# Substitutions in a Minibinder Against a DUF952 Domain-Containing Protein

The target is a DUF952 domain-containing protein from Brevundimonas.

Target sequence: MLTASEWALAEAAGVYAGSDVDRADGFIHLSTDAQLHETARKYYAGQDGLMILTLDADHPPLKALIRWEPSRGGDLFPHIYGDLRAEWVMAARPASVDPDGRLRIEP

Starting minibinder: VSFRRRLGLFVDLRDPDVARAFDVLLAADERGDGDGERQRRLRRRLRRLIYRAAERRRRRRRR

In silico complex, binder last:
Amino acid sequence: MLTASEWALAEAAGVYAGSDVDRADGFIHLSTDAQLHETARKYYAGQDGLMILTLDADHPPLKALIRWEPSRGGDLFPHIYGDLRAEWVMAARPASVDPDGRLRIEP
Amino acid sequence: VSFRRRLGLFVDLRDPDVARAFDVLLAADERGDGDGERQRRLRRRLRRLIYRAAERRRRRRRR
Repeated sequence: MLTASEWALAEAAGVYAGSDVDRADGFIHLSTDAQLHETARKYYAGQDGLMILTLDADHPPLKALIRWEPSRGGDLFPHIYGDLRAEWVMAARPASVDPDGRLRIEP
Repeated sequence: VSFRRRLGLFVDLRDPDVARAFDVLLAADERGDGDGERQRRLRRRLRRLIYRAAERRRRRRRR
């Protein structure tokens, strides 16, 4: 968790350090296209007001910070060891997940 | 030849701290270089999503 002073410094720098879980774990959690639906089902069921950002993993500054590490299920998931920068975002789509875990992504 | 790899990041815009962080991120990016039409469209879309999430939070608090 960031203190109020740490939040003010991140805001001034124009970076995003991730969710509370990301900060606690020390990296930002990402999903591949193949993993999006399972991530939504397992961790976001019943939530609206989500946004999915699409990042270009082949962009060299981002690629240098990505590590592929096992999750609880043993599959490798991509993690960003660093803060998100706006220039890495290719697209943004509103999204929600039904109570039964089905991901809905708006155009 | 590699395929363009696209990775997804889930962001909870209902969290006001998250929404504020993205407002600051976008403001910093506007002062940077690289003002292609694609980037301008993306910034506009992100701002609309952030604004709608803030409006939904206000309506929920009134109830």

Structures and binding outcomes alike were estimated by computation from predicted interfaces, and none has been measured.

Step 1. The first substitutions, L7E and L13I, were made in the starting design, which served as the running best. The L7E and L13I variant's binding to the target was predicted to underperform the running best by a wide margin. Leu7, on the binder's first strand, had rested against the target's Leu30, Thr32, Ala57, Trp68 and Pro78. Leu13, in the following loop, had touched the target's Met51. The variant's complex was not predicted reliably, so its new contacts cannot be read. A charged Glu probably suited that largely greasy surface poorly. The running best stayed as it was.

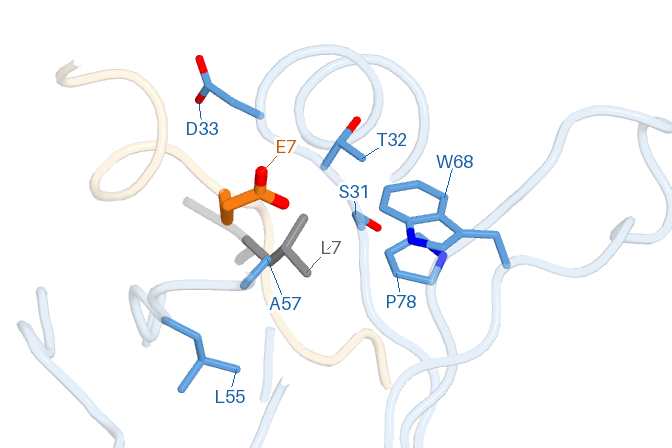
Close-up of L7E, with the old side chain in gray, the new one in orange and target residues including Leu30, Ala57, Trp68 and Pro78 in blue. Each close-up shows one of several predicted models, with close polar atoms joined by dashes; some don't hold up in repeat predictions, and the text doesn't count them.

Step 2. As for L25M and R45T, the binder ended up binding about as well as before, by prediction. Met25, on the first helix, kept Leu25's contacts with the target's Gly14, Val15, Arg85 and Ala86. On the second helix, Arg45's side chain had hydrogen-bonded to the target's backbone at Ala92 and Pro107, while Thr45 only grazed Ala92. Met and Leu are both flexible and greasy, which may be why the first set of contacts survived. Neither substitution was carried forward.

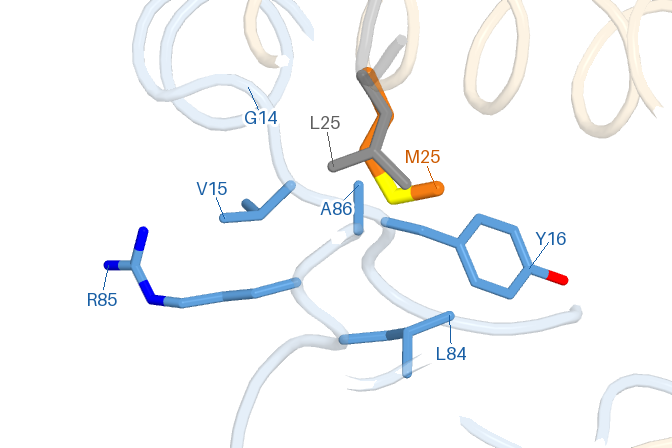
Close-up of L25M beside the target's Gly14, Val15, Arg85 and Ala86.

Step 3. Here R6W and F10L were predicted to keep binding steady. Both positions are on the binder's first strand. Trp6 still touched the target's Thr54 and added Leu55, Asp56 and Met90. Leu10 kept Phe10's contacts with the target's Leu36, Tyr44 and Ile52, but lost Thr39, Ala40 and Leu103. The smaller Leu probably reached less of this pocket, while Trp covered more surface nearby. The running best was unchanged.

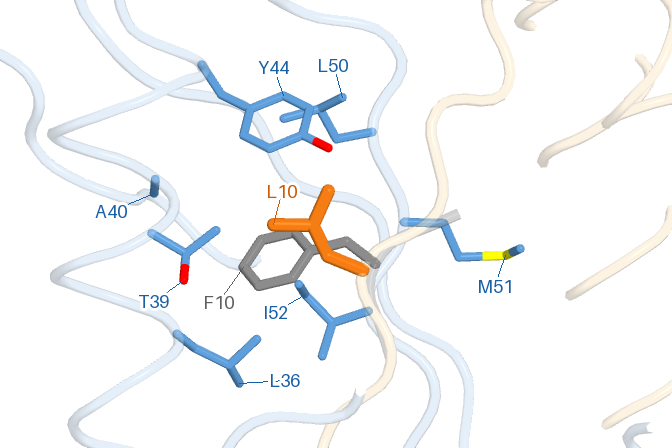
Close-up of F10L beside the target's Leu36, Thr39, Ala40, Tyr44 and Ile52.

Step 4. After F10I and L25S, the binder was predicted to bind as before. Ile10 still sat against the target's Leu36, Ala40, Tyr44 and Ile52, so a greasy side chain without a ring apparently served there too. Ser25, short and polar, had no lasting contact with the target, whereas Leu25 had touched four residues. The prediction suggests that those helix contacts were not essential in this pairing. Neither substitution was kept.

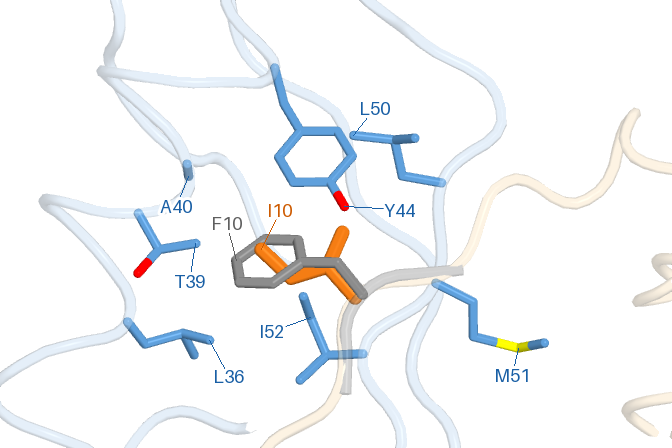
Close-up of F10I beside the target's Leu36, Ala40, Tyr44 and Ile52.

Step 5. The F10I, F22L and L49I variant, modelled in complex with the target, was seemingly no different as a binder. Ile10 made the same contacts as in step 4. On the first helix, Phe22 had covered the target's Tyr16, Leu53 and Leu84, while Leu22 only brushed Met51 and Ala86. On the second helix, Ile49 kept Leu49's contacts with the target's Met51 and Pro94, as might be expected from side chains of the same size. The running best stood.

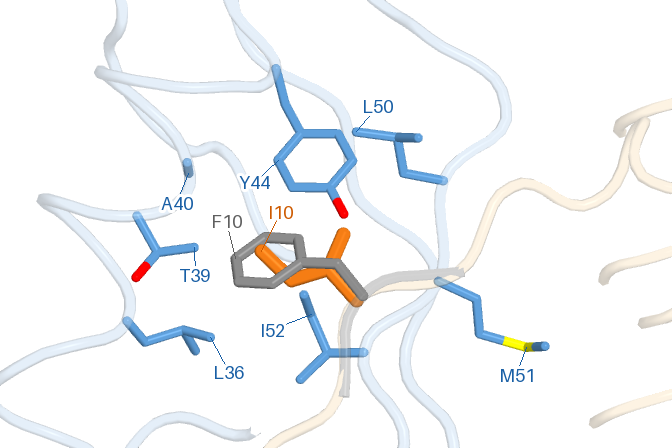
Close-up of F10I, from the variant also carrying F22L and L49I, beside the target's Leu36, Ala40, Tyr44 and Ile52.

Step 6. If we introduced R6F, D12H and L25G, what we would see, by prediction, was steady binding. On the first strand, Phe6 kept the target's Thr54 and added Met90. His12 kept Leu50, gained Tyr44 and formed a hydrogen bond with the target's Gln47. Gly25, having no side chain, lost the helix contacts of Leu25. The gains on the strand may have offset that loss. None of the three was carried forward.

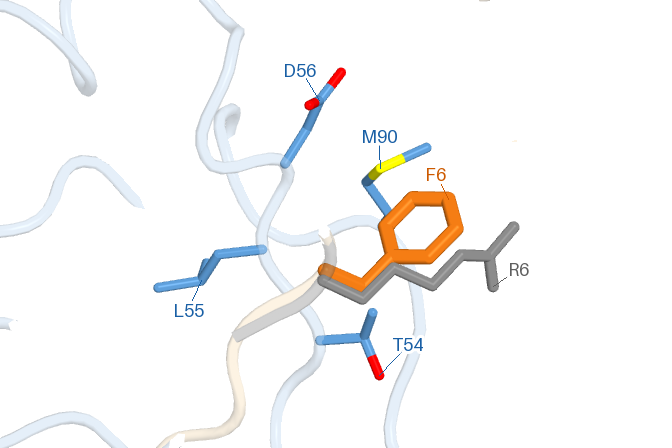
Close-up of R6F beside the target's Thr54, Leu55, Asp56 and Met90.

Step 7. For R20F, F22Y and L25F, all on the first helix, the variant's binding to the target was predicted to underperform the running best. Arg20 had formed a salt bridge with the target's Glu11, which an uncharged Phe cannot do, and this may have contributed. Phe22 had covered the target's Tyr16, Leu53 and Leu84. The variant's complex was not predicted reliably, so the three effects cannot be separated. The running best was retained.

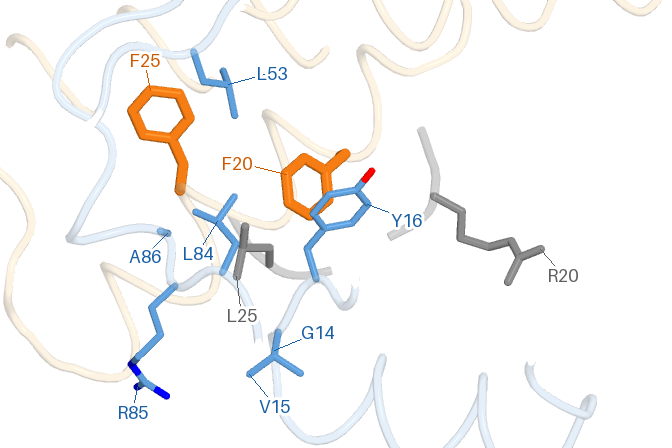
Close-up of R20F and L25F, laid onto the earlier design's pose, beside the target's Gly14, Tyr16, Leu84 and Ala86.

Step 8. As for R4Y and L7V, the binder ended up binding about as well as before, by prediction. In the opening loop, Arg4 had only skimmed the target's Asp58, and Tyr4 lay against Asp56 instead. Val7, on the first strand, kept the backbone hydrogen bond with the target's Leu55 and touched Leu30, Thr32, Ala57 and Pro78, though not Trp68. Val is smaller than Leu but still greasy, which probably suited this surface. Neither substitution was kept.

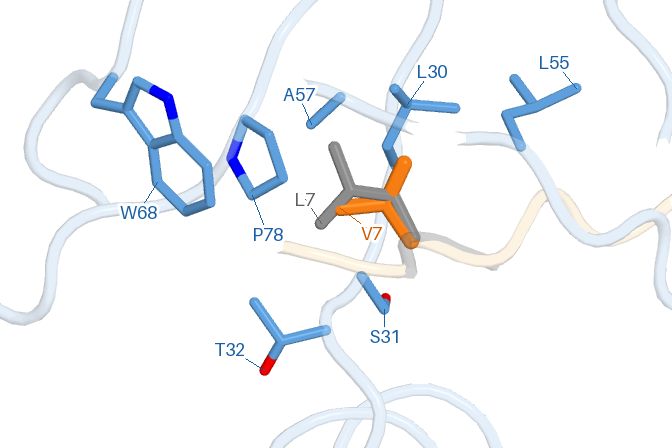
Close-up of L7V beside the target's Leu30, Thr32, Ala57, Trp68 and Pro78.

Step 9. Here R14E and L25M were predicted to raise binding. Arg14, in the loop after the first strand, had formed a salt bridge with the target's Asp48. Glu14 gave that up and kept only Gly49. Met25 touched the target's Gly14, Val15, Leu84 and Ala86, and the binder's Arg52 gained a salt bridge with the target's Glu106. The contacts do not clearly explain the gain, since an attractive charge pair was lost at position 14. Both substitutions were carried forward in a new running best.

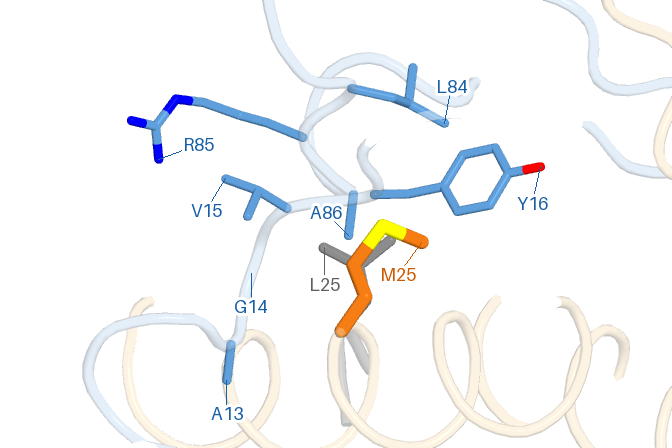
Close-up of L25M beside the target's Gly14, Val15, Leu84 and Ala86.

Step 10. After R4K, G8L and D33G, the binder was predicted to bind tighter. Gly8, on the first strand, had met the target only through a backbone hydrogen bond with Ser31. Leu8 kept that bond and added contacts with the target's Asp33, Leu36, Ile52 and Thr54. Arg4's salt bridge with the target's Asp56 was lost, as Lys4 only grazed Asp58. The binder's position 33, in the loop between the helices, touched nothing steadily before or after. The new greasy side chain at position 8 may account for the gain, though it was not tested alone. All three joined the running best.

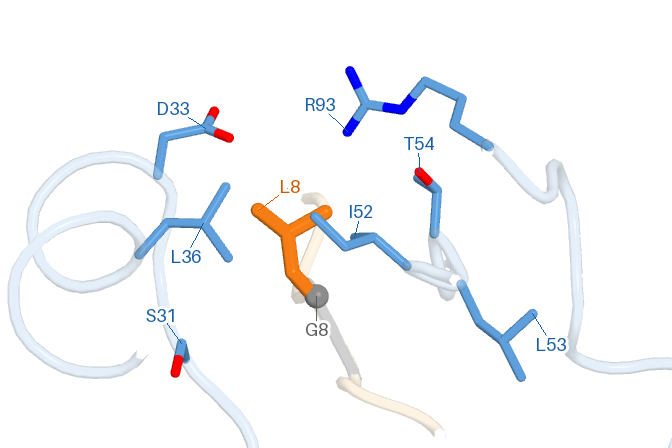
Close-up of G8L beside the target's Ser31, Asp33, Leu36, Ile52 and Thr54.

Step 11. The L42F and R45K variant, modelled in complex with the target, was seemingly a much weaker binder. Both positions are on the second helix. Leu42 had touched the target's Val89, Met90 and Ala91, while Phe42 traded Met90 for Ala92. Lys45 kept the side-chain hydrogen bond to Ala92's backbone but lost the one to Pro107. The bulkier ring may have fitted less well, although the pair leaves the cause open. The running best did not change.

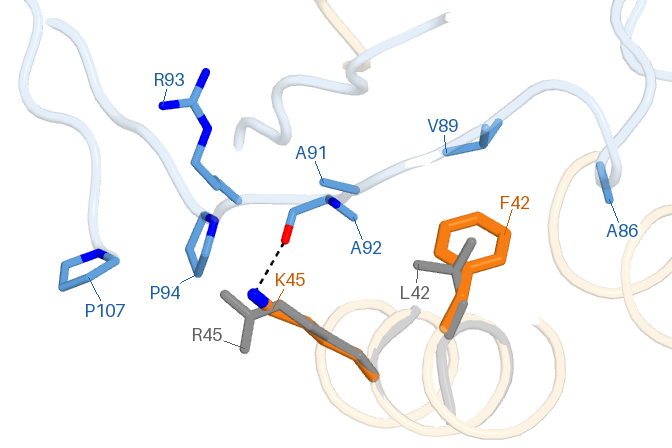
Close-up of L42F and R45K beside the target's Val89, Ala91, Ala92 and Pro107.

Step 12. If we introduced L42Y and R45Q, what we would see, by prediction, was much looser binding. Tyr42 touched the target's Val89 and Ala92 but lost Met90 and Ala91. Gln45 made only passing contact with Ala92 and Pro94, without Arg45's hydrogen bonds. The binder's Leu46 also lost Ala92. Tyr, like Phe, is larger than Leu and may have disturbed the packing here, but Arg45 changed as well. Neither substitution was kept.

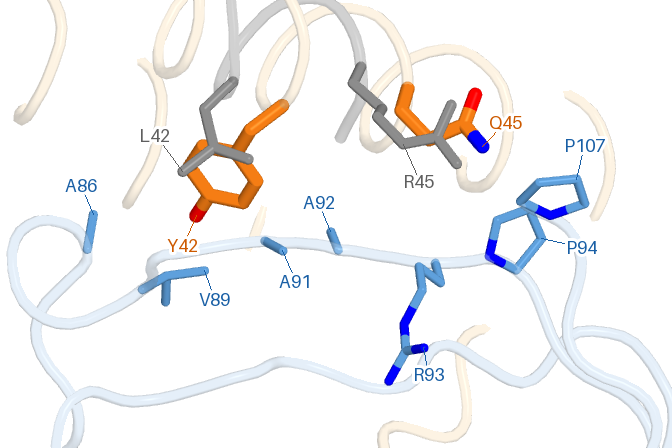
Close-up of L42Y and R45Q beside the target's Val89, Ala91, Ala92 and Pro107.

Step 13. For R5W and R45L, the variant's binding to the target was predicted to underperform the running best. Trp5, near the start of the binder, kept the backbone hydrogen bond with the target's Ala57 but lost the one to Asp58. Leu45 touched Ala92 without Arg45's hydrogen bonds to Ala92 and Pro107. Replacing a positive charge near Asp58 may have hurt, but the two changes cannot be told apart. The running best remained.

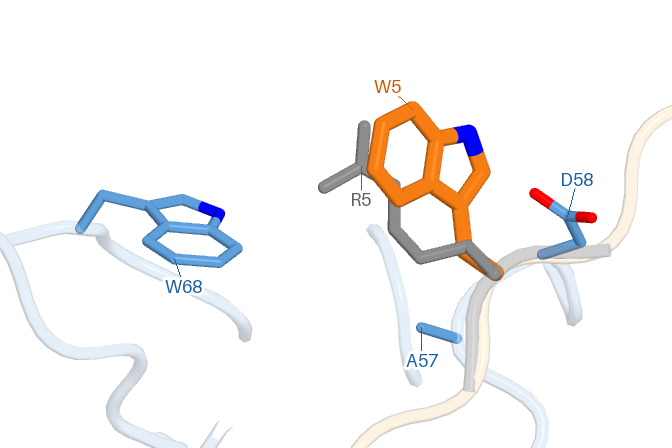
Close-up of R5W beside the target's Ala57, Asp58 and Trp68.

Step 14. As for D12N, D15N and V24A, the binder ended up binding about as well as before, by prediction. Asn12, on the first strand, kept the target's Leu50 and added a hydrogen bond with Gln47. Position 15, in the loop, had no steady contact either way. Ala24, on the first helix, still touched the target's Glu11. The small changes in size and polarity probably left the interface largely intact. None was carried forward.

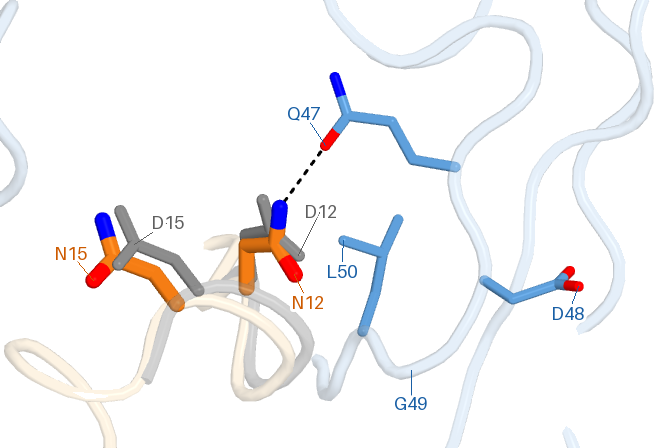
Close-up of D12N and D15N beside the target's Gln47, Asp48, Gly49 and Leu50.

Step 15. Here V11F and R56M were predicted to lower binding by a large margin. Phe11, on the first strand, kept Val11's backbone hydrogen bond with the target's Met51 and its contacts with Met51 and Leu53, and it added Tyr16. Elsewhere, the binder's Phe22 lost Tyr16. Arg56, far along the second helix, had only skimmed Asp48 and Gly49, and Met56 touched nothing steadily. The larger ring may have crowded its neighbors. The running best was unchanged.

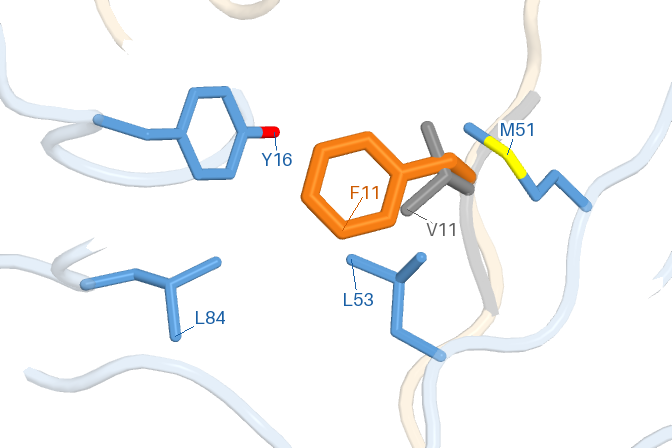
Close-up of V11F beside the target's Tyr16, Met51, Leu53 and Leu84.

Step 16. After D12L and L49Y, the binder was predicted to bind much more loosely. Leu12 kept the target's Leu50 and added Gln47, while Tyr49 kept Met51 and Pro94. However, the binder's Val11 and Phe22 both lost Met51. Tyr is bulkier than Leu and may have upset the packing there, whereas the similarly sized Ile49 had appeared in a variant that held steady in step 5. Neither substitution was kept.

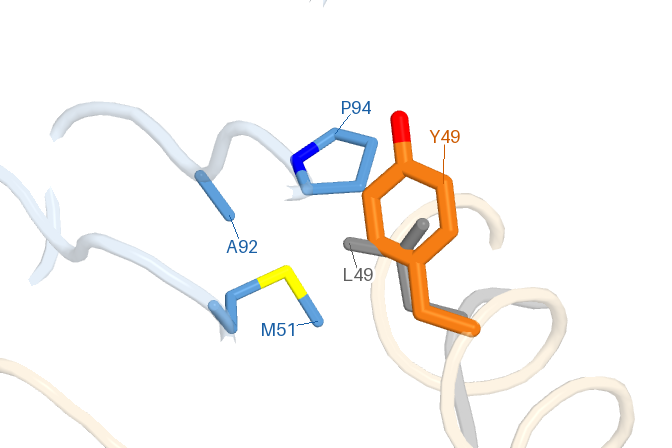
Close-up of L49Y beside the target's Met51, Ala92 and Pro94.

Step 17. The V1Q and F10I variant, modelled in complex with the target, was seemingly no different as a binder. Position 1 had no steady contact before or after. Ile10 kept the target's Leu36, Tyr44 and Ile52 but lost Thr39 and Ala40. Its greasy character probably preserved enough of the pocket contact, even with Leu8 now nearby. The running best stood.

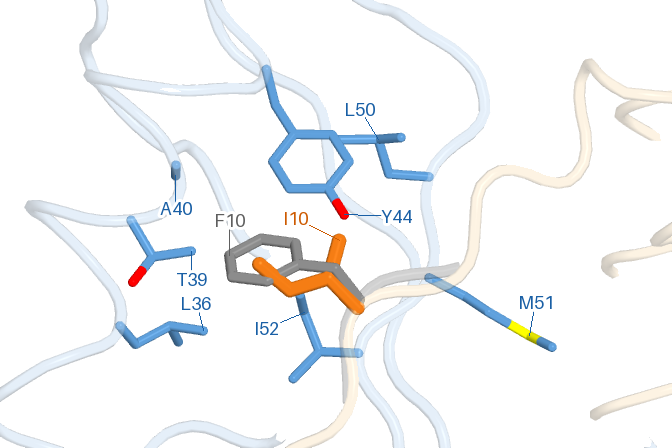
Close-up of F10I, from the variant also carrying V1Q, beside the target's Leu36, Thr39, Ala40, Tyr44 and Ile52.

Step 18. If we introduced D12M and E14Y, what we would see, by prediction, was much looser binding. Met12 kept the target's Leu50 and added Tyr44 and Gln47. Tyr14 only skimmed Gln47, Asp48 and Gly49, where Glu14 had rested on Gly49. The contacts do not account for so large a drop. The running best was retained.

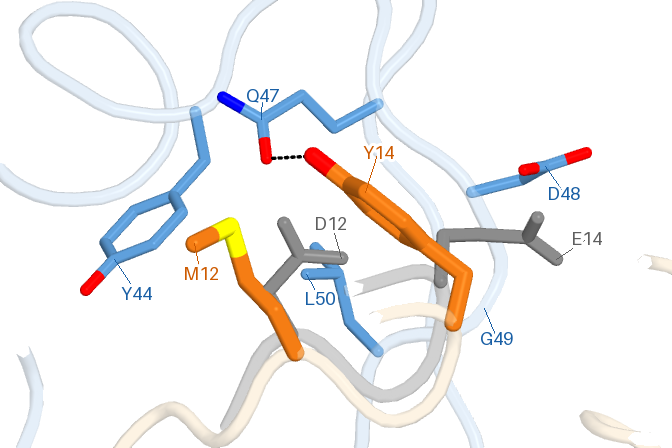
Close-up of D12M and E14Y beside the target's Tyr44, Gln47, Asp48, Gly49 and Leu50.

Step 19. For V24A and L46M, the variant's binding to the target was predicted to outperform the running best. Ala24 again kept its contact with the target's Glu11. Met46, on the second helix, kept Leu46's contacts with Met51 and Ala92 and added Val89. The longer, flexible Met may have helped by reaching further, though L46M was not tested alone. Both substitutions were carried forward.

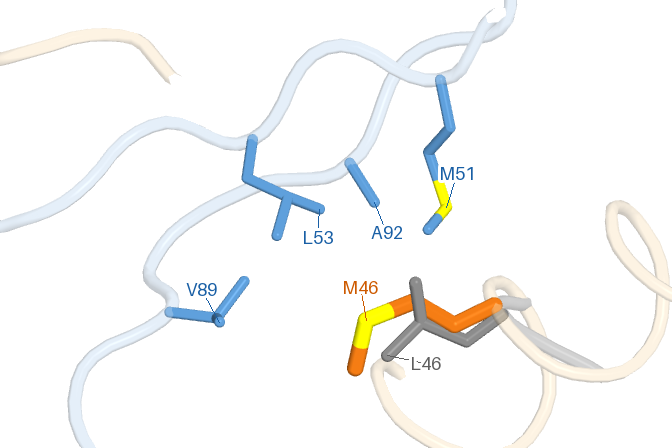
Close-up of L46M beside the target's Met51, Val89 and Ala92.

The overall best was the step 19 design, carrying R4K, G8L, R14E, V24A, L25M, D33G and L46M. It was predicted to bind far better than the starting design.

Final minibinder: VSFKRRLLLFVDLEDPDVARAFDAMLAADERGGGDGERQRRLRRRMRRLIYRAAERRRRRRRR

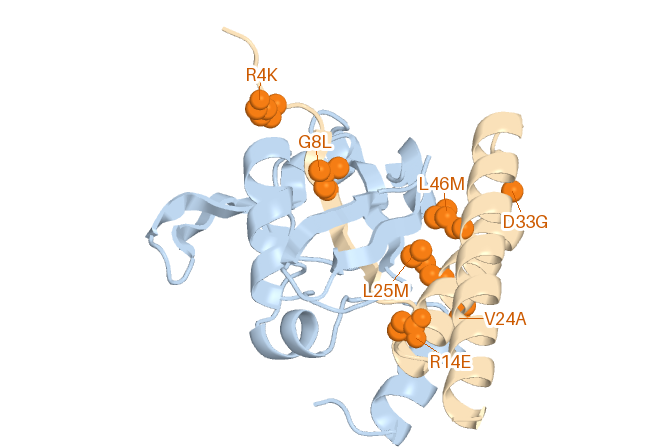
The whole final complex, with the target in pale blue, the binder in pale orange and the side chains that differ from the start as orange spheres.

## What this target wants from a binder

The predictions favor a first strand that hydrogen-bonds through its backbone to the target's Ser31, Met51, Leu53 and Leu55, with greasy side chains at positions 7 to 11. Leu or Val suited position 7, and Glu appeared only in a much weaker pair. Leu at position 8 came with a gain. Phe, Leu and Ile all served at position 10, while Val looked safer than Phe at position 11, where Phe was tried only alongside another change. Position 12 accepted Asp, Asn or His, and the greasy Leu and Met appeared only in much weaker pairs.

On the second helix, the predictions favor Leu at 42, Met at 46, and Leu or Ile at 49. Aromatic rings at 42 and 49 are best avoided, though each was tested alongside another change. Arg45 offers hydrogen bonds to the target's backbone, yet Thr was tolerated once, so its importance is unsettled.

On the first helix, Arg20 is probably worth keeping opposite the target's Glu11, with Phe at 22 as the default, although Leu22 appeared in a variant that held steady. Position 25 was fairly forgiving: Met, Ser and Gly all appeared in variants that held steady, Phe only in a weaker trio, and Met is in the final design. Finally, Glu14 came with a gain despite losing a salt bridge, a reminder that counting contacts does not always predict the outcome.